The surface this nanobody covers is a patchwork of helices, loops and short stretches of strand, offering both nonpolar side chains and exposed backbone. It belongs to a ribosomal protein eL8/eL30/eS12/Gadd45 domain-containing protein from Scleractinia, the stony corals.

Target sequence: MTQETIENETDEFCRENMGDMVHRLKIRWALQEVLNQAQINGHLVCGVHDAANELAVDLDTIGLCVLVENPRADAGIQVHCRLIEAYCWECAIPVIKVNNSCKLSEMTKHHMMLREPLHCVLVKNLSSDVESVSTLLQFARHSPAPLLKIT

Starting nanobody: QVQLQESGGGLEQAGDSLRLSCAASGLDFYESRMGWFRQAPGKEREFVAYIEWFRGRTYYTNSVKGRFTISRDNAKNTVYLQMNSLKPEDTAVYYCARLRRGSTENPLPAADYWGQGTQVTVSS

All structures here are predicted, and every verdict comes from scoring their interfaces, with nothing measured. Numbering runs sequentially along each chain and follows no antibody scheme. Each mutant edits the baseline, meaning the best nanobody so far, whose binding loops are CDR1, CDR2 and CDR3.

## Mutant 1

Q: What comes of changing Phe54 to Tyr in CDR2 and Arg101 to Phe in CDR3?

A: The mutant is far inferior by the score. In the baseline, Phe54 rests against target Pro94, Leu137, Ala140 and Arg141, while Arg101 hydrogen-bonds to the backbone of target Ile62 and Cys91. A phenyl ring cannot donate those bonds, which may matter, but the mutant has no reliable pose to inspect.

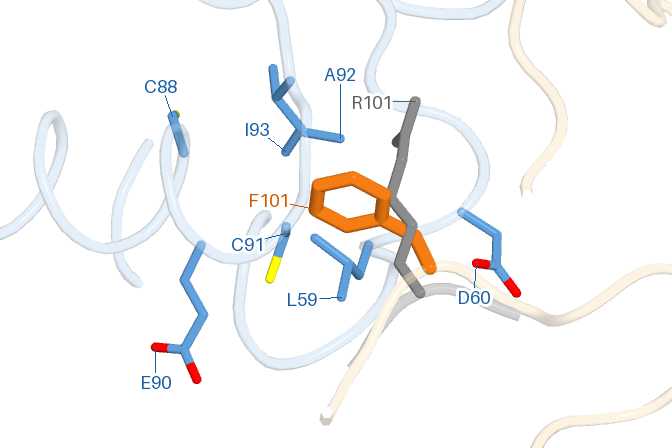
Arg101 to Phe, overlaid on the baseline pose, with the old side chain gray, the new one orange, and target residues including Leu59, Cys91 and Ile93 blue. In every panel, a dashed line is a polar contact in that particular model; the description keeps to bonds found in a majority of the models.

## Mutant 2

Q: How do Asp28 to Leu and Tyr30 to Thr in CDR1 fare with Glu52 to Pro in CDR2?

A: By the score, they are far inferior, and the binder's placement becomes uncertain. Baseline Asp28 hydrogen-bonds to target Ser128, Tyr30 lies against target Leu126, Ser128 and Leu137, and Glu52 meets target Ala92. Proline might distort CDR2, though no edit can be singled out.

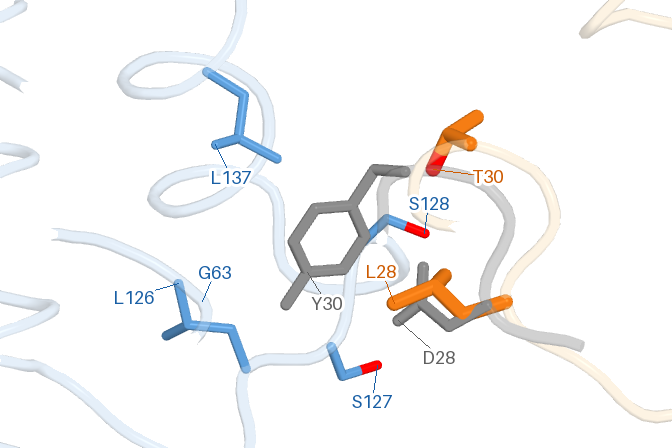
Tyr30 to Thr and Asp28 to Leu, overlaid on the baseline pose near target Leu126, Ser128 and Leu137.

## Mutant 3

Q: What about Glu31 to Leu in CDR1, with Phe54 to Ile and Arg101 to Trp?

A: This combination is far inferior by the score. Glu31 only grazes the target, whereas Phe54 and Arg101 are closely engaged, so replacing them is the likelier cost. The new contacts cannot be modelled with confidence.

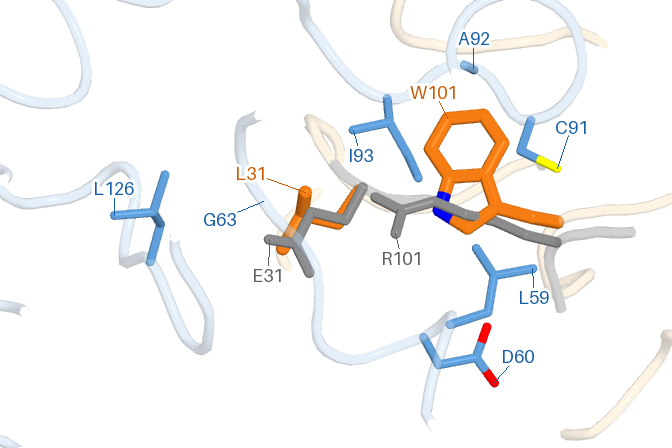
Arg101 to Trp and Glu31 to Leu, overlaid on the baseline pose near target Leu59, Asp60 and Gly63.

## Mutant 4

Q: What happens with Asp28 to His and Glu31 to Thr, both in CDR1?

A: The pair is superior by the score and becomes the baseline. His28 gives up the hydrogen bonds to target Ser128 and merely brushes Ser127, while Thr31 has no lasting contact. The contacts do not explain the gain. Removing negative charge, particularly near target Asp60, is one possible reason.

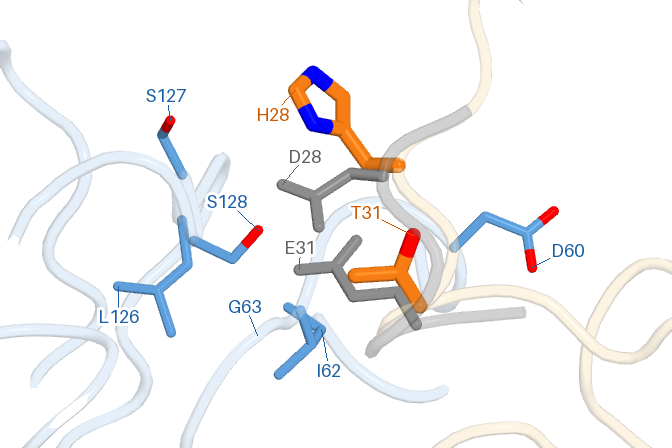
Asp28 to His and Glu31 to Thr, with target Asp60, Ser127 and Ser128.

## Mutant 5

Q: Where does Arg57 to Tyr in CDR2, together with Arg101 to Pro, leave the design?

A: It is inferior by the score. Arg57 lies against target Trp89 and bonds to its backbone, but Tyr57 hardly reaches it. Pro101 keeps contact with target Leu59 and loses the hydrogen bonds, consistent with proline having no donor. The binder also shifts, and its Arg55 trades backbone bonds at target Ala140 and Ser143 for bonding at Trp89.

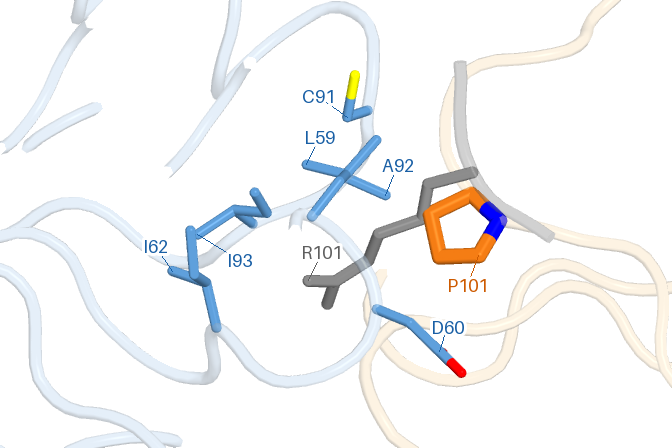
Arg101 to Pro, with target Leu59, Asp60, Ile62 and Cys91.

## Mutant 6

Q: What is the effect of Tyr30 to Lys and Phe54 to Glu?

A: The result is far inferior by the score, with no dependable pose. Both original rings touch target Leu137, and both replacements are charged. Glutamate probably suits the nonpolar patch around target Pro94 and Ala140 poorly, even with Arg141 nearby, because burying a charge strips away its water.

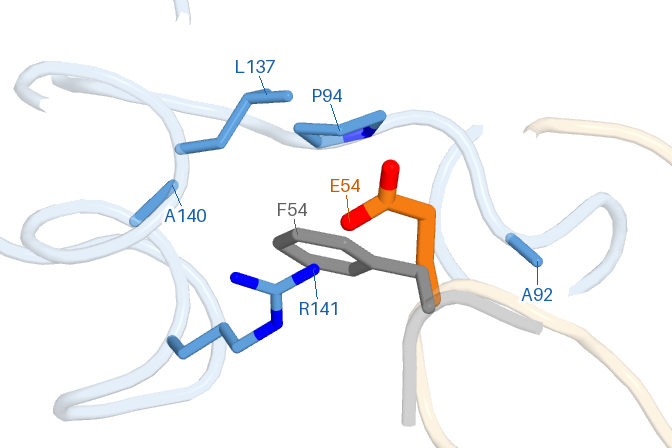
Phe54 to Glu, overlaid on the baseline pose near target Pro94, Leu137 and Arg141.

## Mutant 7

Q: How does the design respond to Phe54 to Arg, Arg55 to Ile and Arg101 to Asp?

A: It is far inferior by the score and cannot be placed reliably. Baseline Arg55, in CDR2, touches target Trp89 and bonds to the backbone of Ala140, Ser143 and Pro144. Isoleucine cannot copy those bonds, but the cost could well lie in putting charge at binder position 54 or removing the long donor at 101.

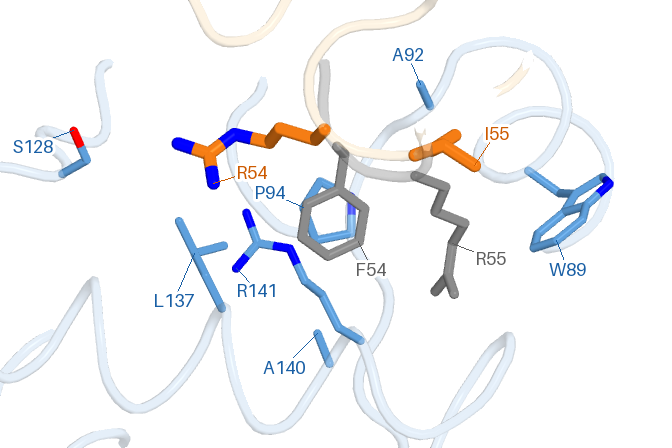
Phe54 to Arg and Arg55 to Ile, overlaid on the baseline pose near target Trp89, Pro94 and Ala140.

## Mutant 8

Q: What follows from His28 to Asn and Tyr30 to Ser?

A: By the score, this mutant is far inferior. Asn28 hydrogen-bonds to target Ser128 and the Leu126 backbone, and Ser30 also bonds to Ser128. However, the tyrosine's packing disappears, binder Phe54 loses its backbone bond to target Arg141, and binder Arg101 leaves target Ile93. In this setting, the new polar contacts apparently do not repay the losses.

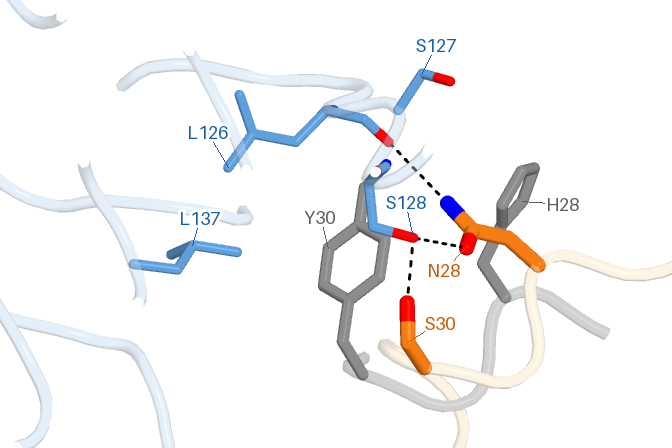
Tyr30 to Ser and His28 to Asn, with target Leu126, Ser128 and Leu137.

## Mutant 9

Q: What do Tyr30 to Phe, Glu52 to Ser and Arg57 to Pro do together?

A: They are far inferior by the score and leave the pose unresolved. Phe30 lacks the hydroxyl available for bonding to the target Leu126 backbone, Ser52 has less reach toward target Ala92, and Pro57 cannot donate a bond to target Trp89. Any of these could contribute.

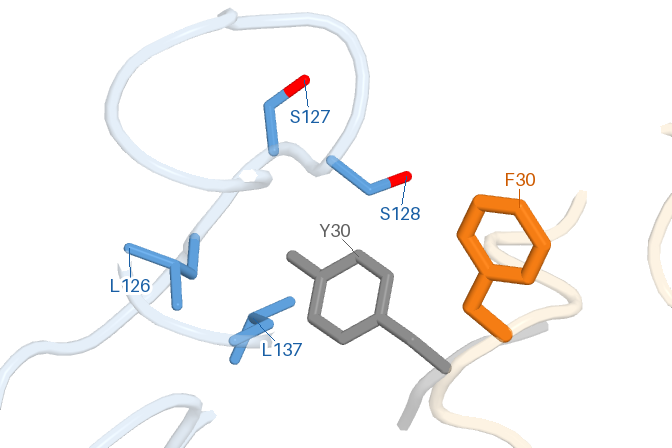
Tyr30 to Phe, overlaid on the baseline pose near target Leu126, Ser128 and Leu137.

## Mutant 10

Q: How do Trp53 to Tyr, Phe54 to Tyr and Arg57 to Glu, all in CDR2, compare with the baseline?

A: The trio is far inferior by the score. Tyr53 settles against target Leu137 and Arg141, and Tyr54 exchanges target Leu137 for Ala92 and Ile93. Glu57 loses hold of target Trp89, the pose moves, and binder Tyr30 parts from target Leu126. These losses seem to outweigh the added packing.

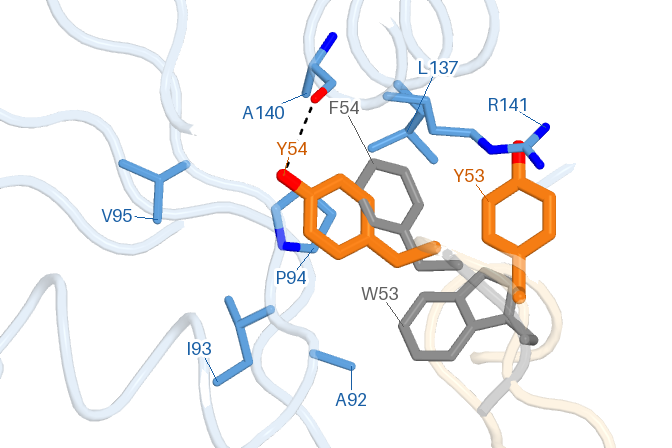
Phe54 to Tyr and Trp53 to Tyr, with target Ala92, Pro94, Leu137 and Arg141.

## Mutant 11

Q: What results from Thr31 to Leu, Trp53 to Ile and Arg55 to Tyr?

A: The mutant is superior by the score, so all three edits carry forward. Leu31 reaches target Gly63, whose lack of a side chain allows a close approach. Ile53 makes no stable contact, but Trp53 had little to lose. Tyr55 gives up the arginine's backbone bonds and lies against target Trp89 and Ala92. Binder Tyr30 also moves from target Leu126 to Gly63 and Pro94. Better nonpolar fit is a plausible explanation for the gain.

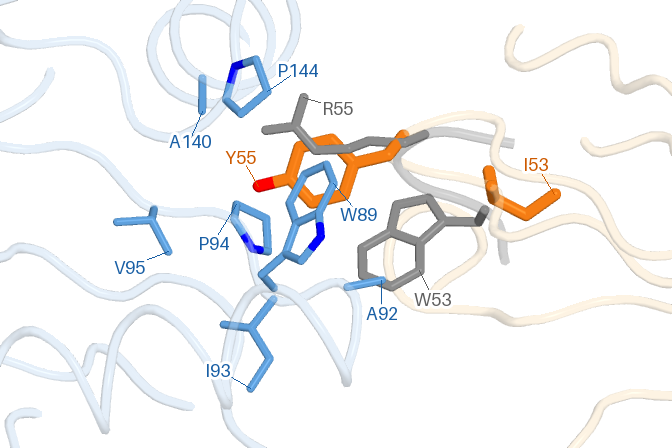
Arg55 to Tyr and Trp53 to Ile, with target Trp89, Ala92 and Pro94.

## Mutant 12

Q: What happens when Tyr30 to Ser accompanies Pro107 to Leu in CDR3?

A: This pair is superior by the score and joins the baseline. Ser30 only skims target Leu137, giving up the tyrosine's packing and its bond to target Gly63. Binder position 107 has no steady contact before or after. Elsewhere, binder His28 gains packing against target Leu126 and Ser128, and binder Leu31 against Leu137, although Phe54 loses its backbone bond to target Arg141. Neighbors seem to take over the ring's job. Mutant 8 had Asn28 and Thr31 beside the same serine, which may explain the contrast.

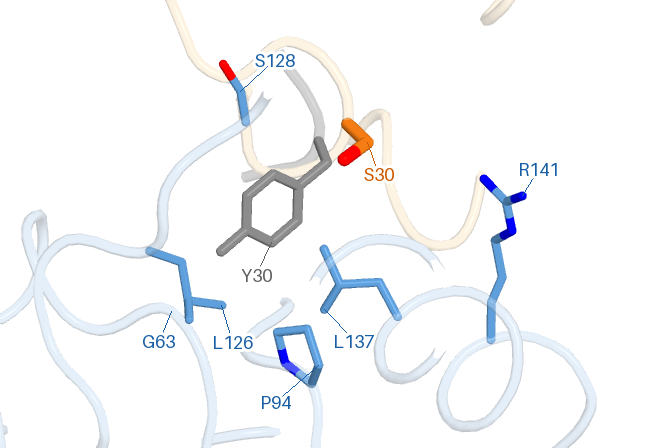
Tyr30 to Ser, with target Gly63, Pro94, Ser128 and Leu137.

## Mutant 13

Q: How do Arg57 to Met and Arg101 to Ala fare?

A: They are far inferior by the score, and no trustworthy pose emerges. Arg57 bonds to the target backbone at Trp89, and Arg101 does so at Leu59, Ile62 and Cys91. Neither replacement side chain can donate hydrogen bonds, a likely reason for the drop.

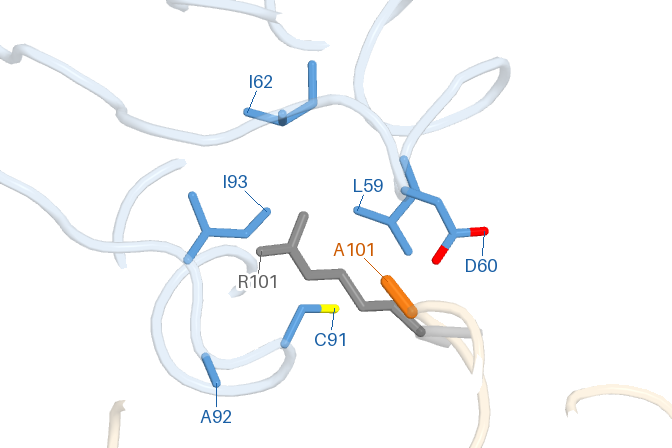
Arg101 to Ala, overlaid on the baseline pose near target Leu59, Ile62 and Cys91.

## Mutant 14

Q: What about Ser30 to Arg with Phe54 to Leu?

A: The outcome is inferior by the score. Arg30 leans on target Leu137, while Leu54 retains target Pro94, Leu137 and Arg141 but misses Ala140. Binder His28 switches its bond from the backbone of target Leu126 to Ser127. Leucine may fill the patch less fully than a ring, though the CDR1 change could also be responsible.

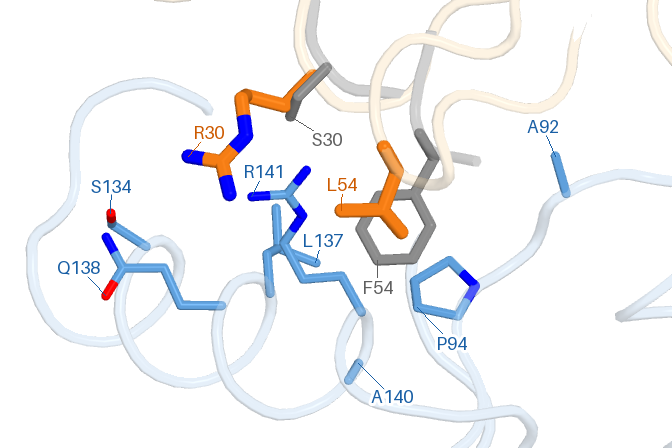
Phe54 to Leu and Ser30 to Arg, with target Pro94, Leu137, Ala140 and Arg141.

## Mutant 15

Q: Where do His28 to Tyr and Arg57 to Tyr take the design?

A: By the score, it is far inferior. Tyr28 extends its packing to target Ser127 and Leu137, and Tyr57 stays against target Trp89, but the bonds to the Leu126 and Trp89 backbones vanish. Binder Arg101 also loses contact with target Ile93. Broader packing appears to be a poor substitute for those interactions.

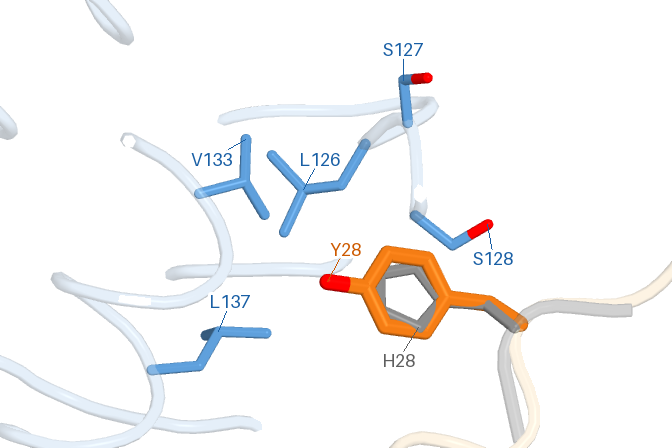
His28 to Tyr, with target Leu126, Ser127, Ser128 and Leu137.

## Mutant 16

Q: What is the effect of His28 to Asn and Tyr55 to Arg?

A: The mutant is far inferior by the score. Asn28 bonds to target Leu126 and Ser128 without the histidine's packing. Arg55 recovers its bonds to the target backbone at Ala140, Ser143 and Pro144 but leaves Ala92. The hydrogen bonds gained do not account for the decline, which suggests that the fit of one or both rings matters more.

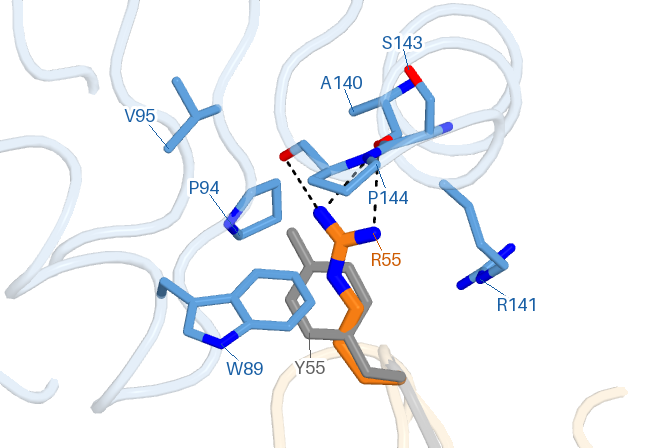
Tyr55 to Arg, with target Trp89, Ala140, Ser143 and Pro144.

## Mutant 17

Q: What comes of Glu52 to Gly and Tyr55 to Trp, with Gly102 to Tyr in CDR3?

A: This set is far inferior by the score, and its pose is uncertain. Glu52 and Tyr55 both touch target Ala92, while Gly102 just brushes target Leu59. Glycine at 52 might loosen CDR2, and the larger rings might crowd the interface.

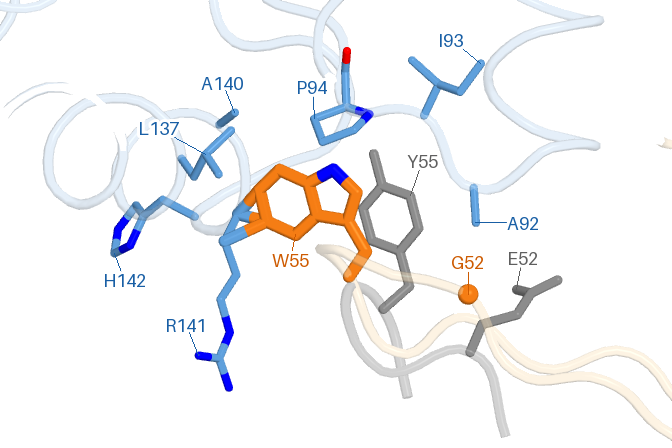
Tyr55 to Trp and Glu52 to Gly, overlaid on the baseline pose near target Ala92, Pro94 and Ala140.

## The overall best

Mutant 12 is the best design, far superior by the score to the start and with a confidently predicted interface. Its net edits are Asp28 to His, Tyr30 to Ser, Glu31 to Leu, Trp53 to Ile, Arg55 to Tyr and Pro107 to Leu.

Final nanobody: QVQLQESGGGLEQAGDSLRLSCAASGLHFSLSRMGWFRQAPGKEREFVAYIEIFYGRTYYTNSVKGRFTISRDNAKNTVYLQMNSLKPEDTAVYYCARLRRGSTENLLPAADYWGQGTQVTVSS

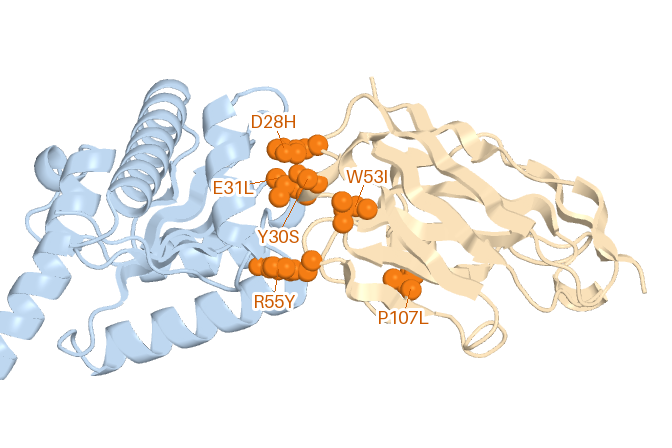
The whole final complex, with the target pale blue, the binder pale orange, and side chains that differ from the start as orange spheres.

Every mutant combines edits, so preferences at single positions are inferences. The predictions favor arginine at binder positions 57 and 101, where a long side chain can both pack and donate hydrogen bonds to exposed backbone. Arg57 serves target Trp89, and Arg101 serves target Leu59, Ile62 and Cys91. Binder Arg100, never edited, rests against target Asp60, and binder Glu52 against target Ala92.

They also favor well-fitted rings and nonpolar groups on the binder: Phe54 on the target patch of Pro94, Leu137, Ala140 and Arg141, Tyr55 against target Trp89 and Ala92, and His28 along the target Leu126 to Ser128 loop. Binder Leu31 covers target Gly63, Pro94, Leu126 and Leu137, and a small residue at binder position 30 is favored in the company of His28 and Leu31.

The predictions disfavor combinations that replace Arg57, Arg101 or Glu52, substitute even a close relative for Phe54, put proline at a contacting position, or trade the packing of His28 and Tyr55 for extra hydrogen bonds.